The starting design is a 68-residue minibinder, modelled with two helices and its tail resting against its target, a Cupin 2 conserved barrel domain-containing protein.

Target sequence: MLIKKDKAKIVDKGAKKIRKYTSPGRKLEINHMILNGRTPEREGTFLCETKVHFMVFVIKGNGKMYVGDEIFEVSEGDCVDVPAGTKFAAEGYDFEYITAESPAWYSEQATIVDKDGNIVEK

Starting binder sequence: GEPTPRQRKELLEIIEDYENGAPYNEAWVDYLKSGKNTKDKELRRAIRRALKIAEKLKKKEDKNDALQ

Predicted structure:
């Protein structure tokens, strides 16, 4: 199936803009991410995708990625592997990356955690 | 024309996804519409059912994206 760019779902969250391409059956999903700030925006918080494994491929600019207890400075062409249940945050300006997700993202599995992994908000 | 075997599989996957609560997807709706006049009566009915589900989901789209 062809998924044209203008038919991909847009999620715009201020600092983060997402263009989503979801495969039928929801076993695989690709997103184009544009980041101008931090995701999550609140300092000291991290995304935790409890059931979604994702990889991040940087296509433009550079940024910083918080993956578990590690901090990576990443640039164009770099790839980061983020297993399900690993806390994650990213920051950058004019920073673009592709995510590959398996399965496709769904809100019921997503949490926000602090640096110690305790759930803080949704 | 009629859906190919691959296109039929993709249509059935989208139908099942909507029946299982998948969020609104415009590309999927367009793909369902492309098959809605198929001569396969059971597939045609299933496509129309999925399109009704998707229409209801469009009205709720903004509430489901809070955590991504």
């Amino acid at each position: 199936m062809l998924i044209k760019k203008d038919k991909a779902k847009i999620v715009d969250k201020g600092a983060k803009k997402i263009r989503k391409y979801t495969s039928p059956g929801r076993k695989l999903e690709i997103n184009h991410m544009i980041l101008n700030g931090r995701t999550p925006e609140r300092e000291g918080t991290f995304l935790c995708e409890t059931k979604v494994h994702f990889m991040v491929f940087v296509i433009k600019g550079n940024g910083k990625m918080y993956v578990g207890d590690e901090i990576f400075e990443v640039s164009e062409g770099d790839c980061v592997d983020v297993p399900a249940g690993t806390k994650f945050a990213a920051e950058g300006y004019d920073f673009e990356y592709i995510t590959a997700e398996s399965p496709a993202w769904y809100s019921e599995q997503a949490t926000i955690v602090d640096k110690d992994g305790n759930i803080v908000e949704k | 024309g009629e859906p190919t075997p691959r296109q039929r599989k993709e249509l059935l996957e989208i139908i099942e996804d909507y029946e299982n609560g998948a969020p609104y997807n415009e590309a999927w709706v367009d793909y369902l519409k492309s098959g809605k006049n198929t001569k396969d009566k059971e597939l045609r009915r299933a496509i129309r059912r999925a399109l009704k589900i998707a229409e209801k989901l469009k009205k709720k789209e903004d509430k489901n994206d809070a955590l991504q």

Nothing here is measured; every structure and every effect on binding is a computed prediction.

On the binder's first helix, E10 hydrogen bonds to the backbone of target M1, while E13 and I14 lie against target P24. Binder D17 rests on target G25 and R26 and hydrogen bonds to the glycine's backbone. On the second helix, E26 and D30 form salt bridges with target K7, and Y31 leans on target M1. Binder W28 covers target T22, S23, P24 and R26, hydrogen bonding to the threonine's backbone. The tail, D65 to Q68, reaches a separate patch that includes target K13, K16, I18, K20 and W105.

All changes are made in the binder. Each variant is built from, and compared with, the best design so far, called the reference.

Problem: Does E26A strengthen binding to the target?

Solution: No, predicted binding stays about the same. Alanine gives up the second helix's E26 salt bridge and only grazes target K7. Binder D30 now lies against that lysine, which may explain why the loss is tolerated. The reference keeps E26.

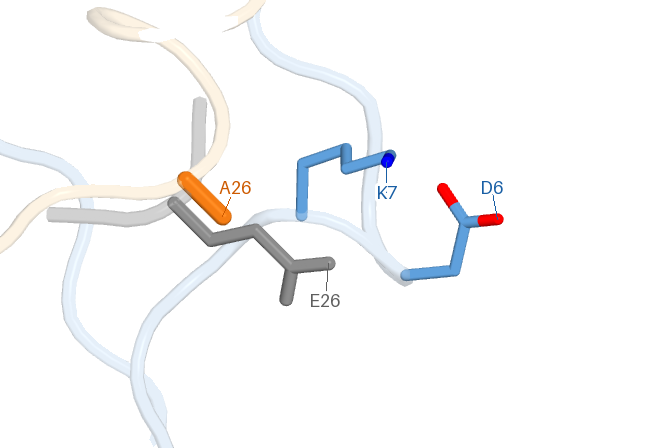
Binder change E26A beside target D6 and K7, with the old side chain gray, the new one orange and target residues blue. Throughout, dashed lines are the polar contacts of just the one model drawn; the text follows the consensus of the predictions, so the two can differ.

Problem: Can you work out how R6Q affects recognition of the target?

Solution: Predicted recognition looks essentially the same. The arginine, on the first helix, only brushes target M1, and glutamine makes no lasting contact, so there seems little to lose here. The reference stands.

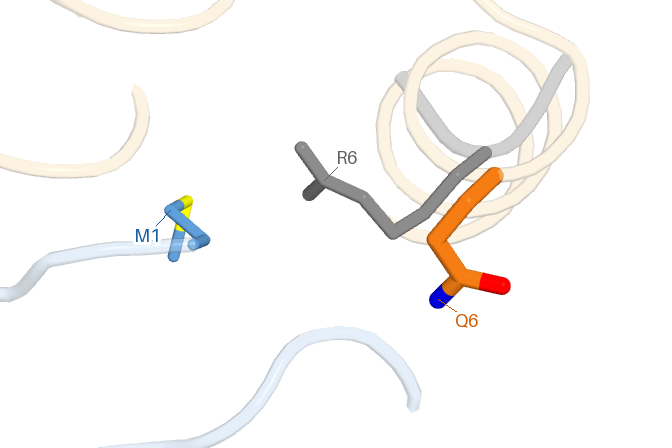
Binder change R6Q with target M1.

Problem: Is it true that N25G would leave binding unaffected?

Solution: No, binding is predicted to rise. The contacts do not explain why: the loop asparagine hardly meets target T22, glycine has no steady partner, and binder W28 loses its contact with target S23. Glycine allows backbone angles that other residues resist, so it may ease the turn into the second helix. N25G joins the reference.

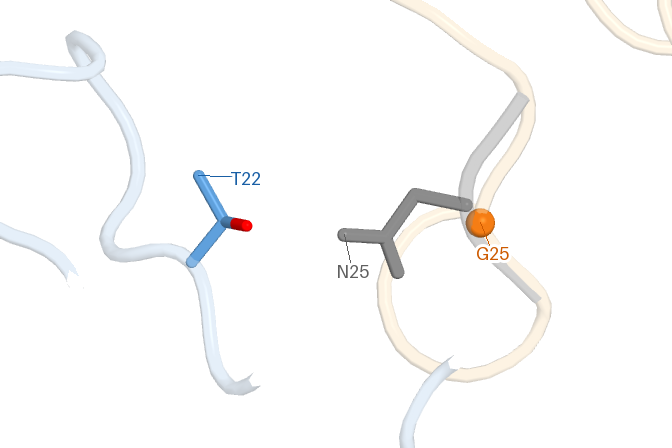
Binder change N25G with target T22.

Problem: Is D17S together with W28Y harmful or helpful?

Solution: Very harmful, the prediction suggests. Serine still meets target R26 but lacks the aspartate's hydrogen bond and packing at target G25. Tyrosine keeps the bond to the backbone of target T22, while its ring lies toward target M1 and I3 instead of P24 and R26. Both changes withdraw contacts from the same target loop, and neither can be blamed alone. The pair is dropped.

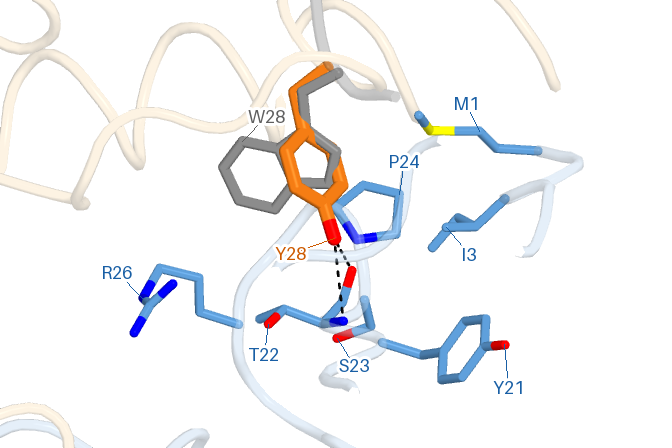
Binder change W28Y among target M1, I3, T22, P24 and R26.

Problem: Is the variant with A22N and E26D worse at binding than the reference?

Solution: Yes, it is predicted to be far worse. In the binder's loop, N22 settles against target R26. The shorter acid at position 26 loses the salt bridge to target K7, although their backbones now hydrogen bond. Meanwhile, binder E10 and D17 lose their hydrogen bonds to target M1 and G25. A disturbed first helix may outweigh the new contacts, but which change causes it is unclear. Neither is kept.

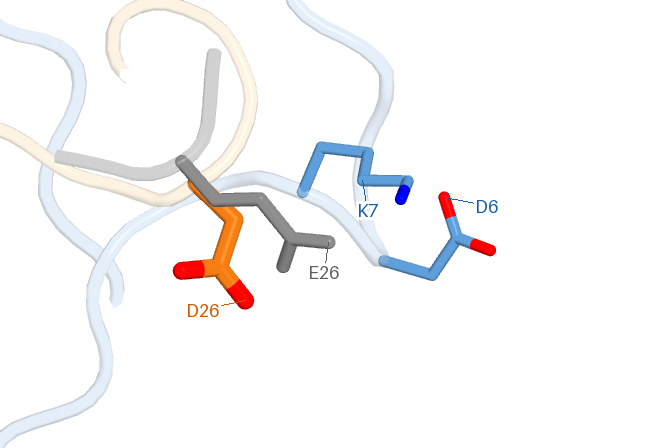
Binder change E26D beside target D6 and K7.

Problem: Is I14F likely to be harmful to binding?

Solution: Yes, the predicted harm is large. Isoleucine on the first helix sits against target P24, whereas the phenylalanine variant cannot be placed reliably on the target, so its contacts are unknown. A rigid aromatic ring is plausibly too bulky for this spot. I14 stays.

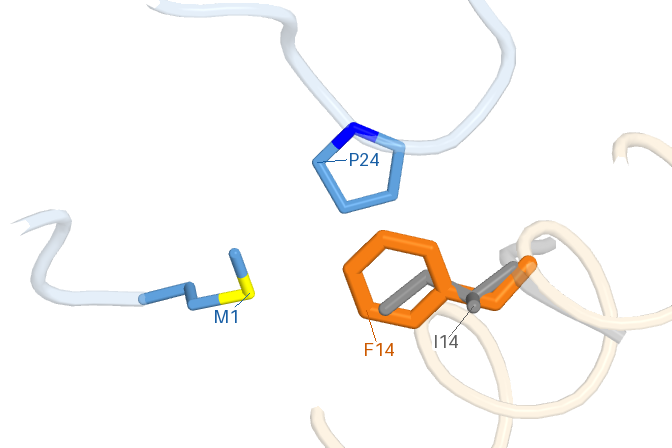
Binder change I14F near target M1 and P24, with the variant laid onto the earlier design's pose.

Problem: Does D65Y strengthen the binder's hold on the target?

Solution: No, predicted binding gets weaker. In the current reference, this tail aspartate rests on target W105. Tyrosine lies on target K9 and V11 instead, and binder Y24 and E61 gain polar contacts with that lysine. These gains do not account for the decline, a reminder that added contacts need not mean a better design. The change is set aside.

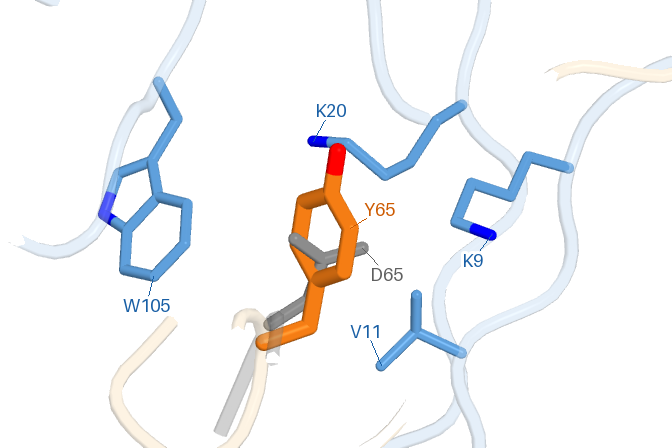
Binder change D65Y with target K9, V11, K20 and W105.

Problem: What would you expect Q68E to do to recognition of the target?

Solution: Recognition is essentially the same in the prediction. The binder's last residue keeps its backbone hydrogen bond to target K16 and its seat on target I18 and W105, while its hydrogen bond to target K20 becomes a salt bridge. The two side chains are nearly alike in shape, which may matter more here than charge. Q68 remains.

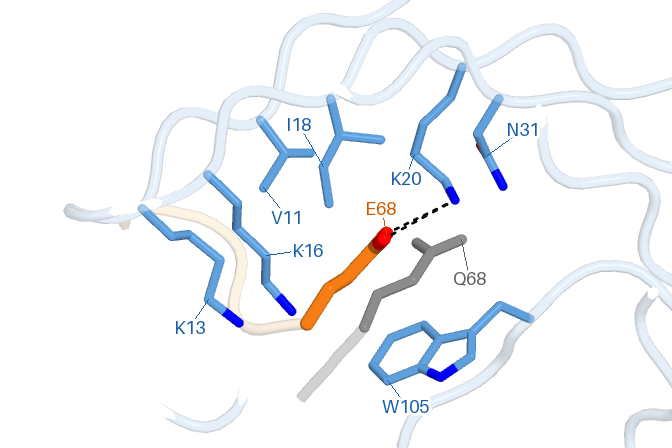
Binder change Q68E among target K16, I18, K20 and W105.

Problem: Is it true that combining E13A and E26F would leave binding unaffected?

Solution: No, predicted binding drops sharply. In the reference, binder E13 lies across target P24 and G25, and binder E26 pairs with target K7. The variant yields no trustworthy arrangement to compare. Since E26A is tolerated, the missing salt bridge alone is an unlikely cause. Too little side chain at 13, an aromatic ring at 26, or both could be responsible. The reference is unchanged.

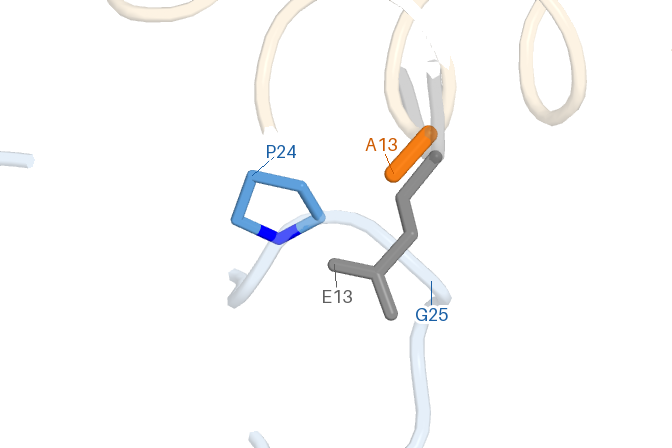
Binder change E13A beside target P24 and G25.

Problem: Is W28H harmful or helpful?

Solution: Helpful, according to the prediction. Histidine preserves the hydrogen bond to the backbone of target T22 and nestles against target M1 and I3, leaving P24 and R26. Binder E10 and A22 take up those vacated partners, and binder Y24 meets target T22, although binder E26 loses its salt bridge. A smaller ring that can still donate a hydrogen bond may let its neighbours settle closer. W28H joins N25G in the reference.

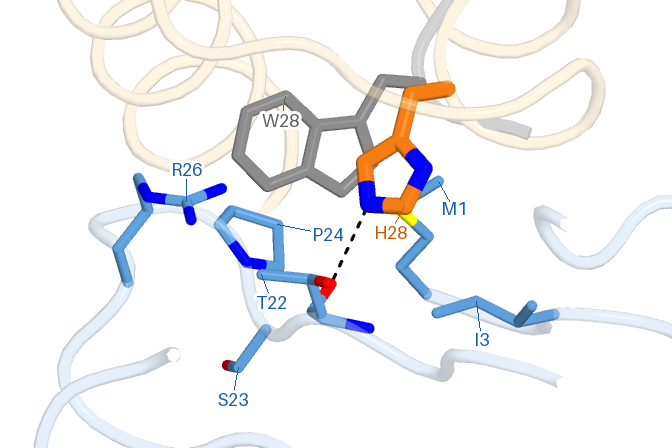
Binder change W28H among target M1, I3, T22, P24 and R26.

Problem: Does the variant with E10I and E26D bind worse than the reference?

Solution: No, their predicted binding is comparable. Isoleucine touches target M1 as well as P24, and aspartate meets target K7 just as the glutamate now does. Packing is lost between binder D17 and target G25, and between binder H28 and target I3, so gains and losses may cancel. This result casts suspicion on A22N in the earlier pairing with E26D, though the reference has since changed. Neither change is adopted.

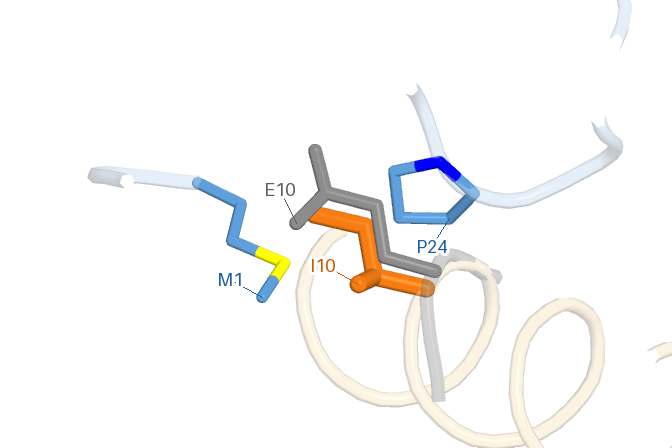
Binder change E10I with target M1 and P24.

Problem: With H28 now in place, is D65Y likely to be harmful to binding?

Solution: No, it is predicted to be about neutral. Here the aspartate only skims target K9 and V11. Tyrosine lies against both, reaches target K20 and W105, and bonds through its backbone to target K13. Perhaps offsetting this, binder E26 and A27 lose their backbone hydrogen bonds to target K7. The same change can evidently fare differently in a different background. The reference retains D65.

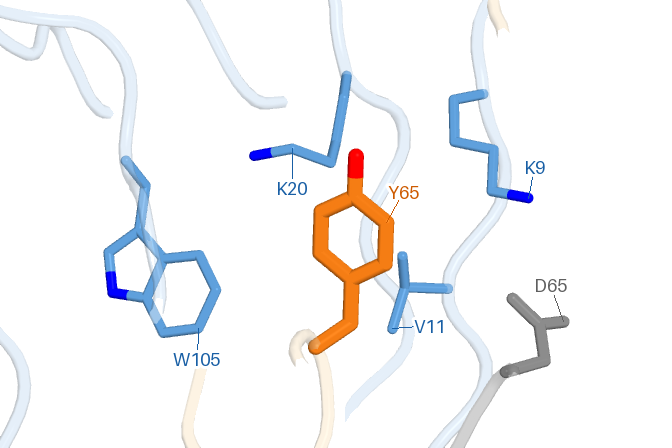
Binder change D65Y with target K9, V11, K20 and W105, the old binder laid onto the new pose.

Problem: Do A27V and Y31V together strengthen binding?

Solution: No, computed binding gets much weaker. Both second-helix positions keep their partners, target I3 and K7 for position 27 and target M1 for 31. However, the backbone bonds from binder 26 and 27 to target K7 disappear. The previous variant loses these too with no net cost, so they seem an incomplete explanation. Valine branches close to the backbone and suits helices poorly, so either change might strain this helix. Both are discarded.

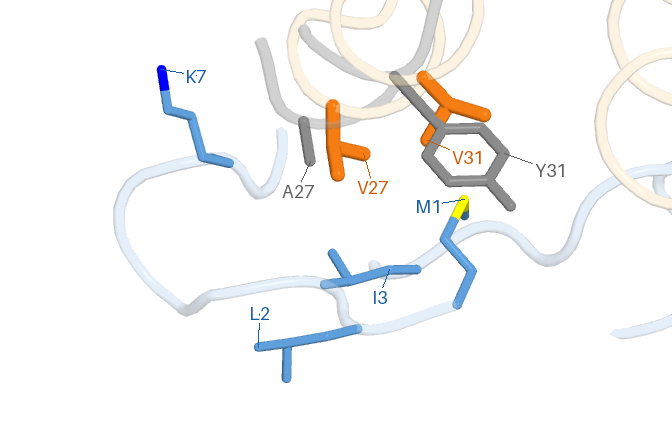
Binder changes A27V and Y31V with target M1, I3 and K7.

Problem: Could you explain how H28Y with L67D affects recognition of the target?

Solution: Predicted recognition suffers badly. Tyrosine retains the bond to the backbone of target T22 and the contact with target M1, but leaves target I3. In the tail, both leucine and aspartate make only glancing contact around target W105. Tyrosine at 28 has now appeared in two poor variants, which suggests an awkward fit, but neither isolates it. The reference stays as it is.

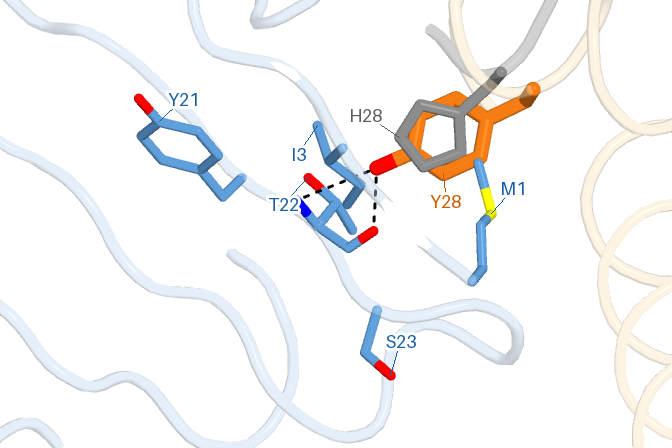
Binder change H28Y among target M1, I3 and T22.

Problem: Is it true that E10I plus H28N would make no difference to binding?

Solution: No, binding is expected to fall steeply. Isoleucine again covers target M1 and P24. Asparagine, however, loses the histidine's hydrogen bond to target T22 and its snug contact with target M1 and I3. Because E10I is tolerated alongside E26D, losing the ring at 28 is the likelier cause, although it is not tested alone. The pair is rejected.

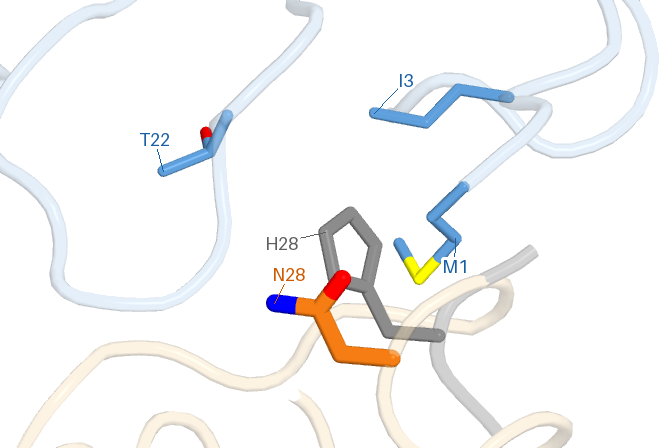
Binder change H28N with target M1, I3 and T22.

Problem: Is D65N harmful or helpful?

Solution: Neither, as modelled. Aspartate brushes target K9 and V11, and asparagine is just as loosely placed by target V11 and K13. Charge at this tail position seems to matter little in this reference, which keeps D65.

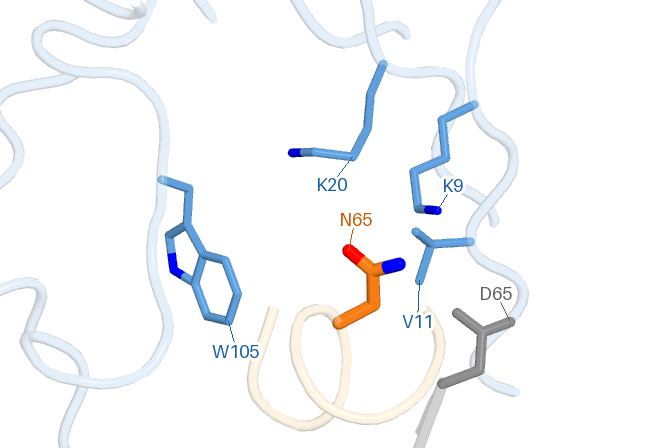
Binder change D65N with target K9, V11, K20 and W105, the old binder laid onto the new pose.

Problem: Is the E10Q variant worse at binding than the reference?

Solution: No, the two are predicted to be comparable. Glutamine stays against target P24 and adds a hydrogen bond to the backbone of target M1. Elsewhere, binder E26 regains its salt bridge to target K7, while the backbone bonds to that lysine are lost. Position 10 appears not to need a negative charge. The change is not carried forward.

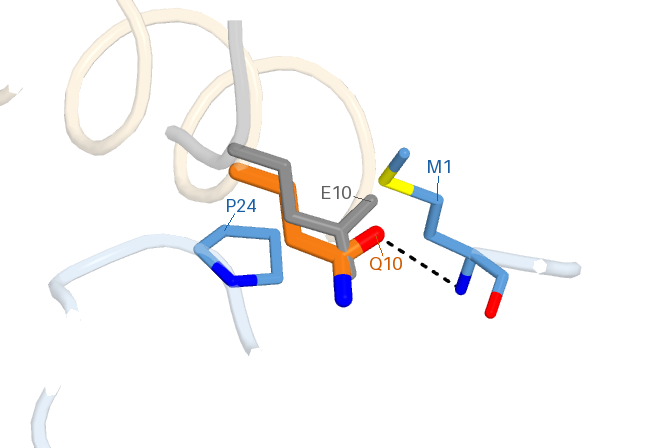
Binder change E10Q beside target M1 and P24.

Problem: Is Y31R likely to harm binding?

Solution: Yes, the prediction points to harm. Arginine still leans on target M1, but binder E10 slips from target P24 to M1, and binder Y24 leaves target T22. A flexible, charged side chain is probably a poorer partner for methionine than an aromatic face. Y31 stays.

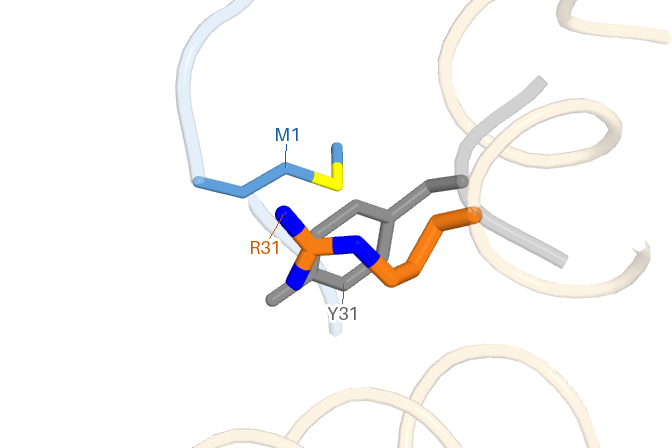
Binder change Y31R beside target M1.

Problem: Do E13L and E61D together strengthen binding?

Solution: Yes, they strengthen predicted binding. The partners do not change: leucine lies over target P24 and G25 as glutamate does, and aspartate on the third helix keeps the salt bridge to target K9. Leucine may better match the nonpolar proline ring, or the shorter acid may hold its bridge with less flexibility to lose. The credit cannot be divided, and both enter the reference.

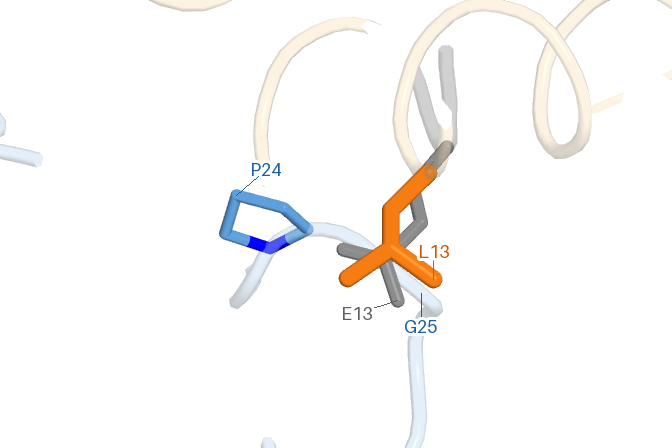
Binder change E13L beside target P24 and G25.

This variant is the best design overall, carrying E13L, N25G, W28H and E61D. Its interface is modelled with confidence, and it is predicted to bind far better than the starting design.

Final binder sequence: GEPTPRQRKELLLIIEDYENGAPYGEAHVDYLKSGKNTKDKELRRAIRRALKIAEKLKKKDDKNDALQ

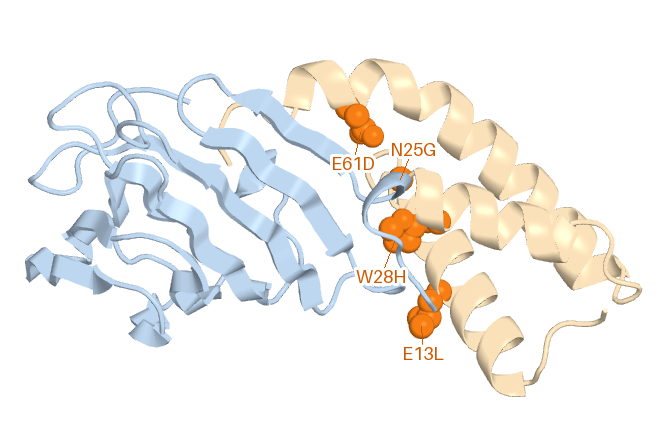
The whole final complex, with the target pale blue, the binder pale orange and the side chains that differ from the start as orange spheres.

For this target, the predictions favor a binder that fits closely around target T22 to R26 and the nearby M1 and I3. At binder position 28, they prefer histidine, a compact ring that hydrogen bonds to the backbone of target T22. Tryptophan serves less well, and tyrosine and asparagine appear only in poorly rated pairs. The best design covers target P24 with aliphatic L13 and I14, bonds to target G25 through D17, and sets aromatic Y31 against target M1. Glycine is favored at binder position 25, even without a contact of its own.

Around this core, the best design meets target K7 with acids at binder 26 and 30, and target K9 with acids at 61 and 65. Binder L67 and Q68 gather around target W105. Binder positions 6, 10, 26, 65 and 68 each accept some substitution with little predicted effect.

The predictions argue against phenylalanine at binder 14 and arginine at 31, and show no benefit from tyrosine at 65. On the less certain evidence of paired changes, they also discourage trimming binder 13 or 17, asparagine at 22, phenylalanine at 26, aspartate at 67, and valines at 27 and 31.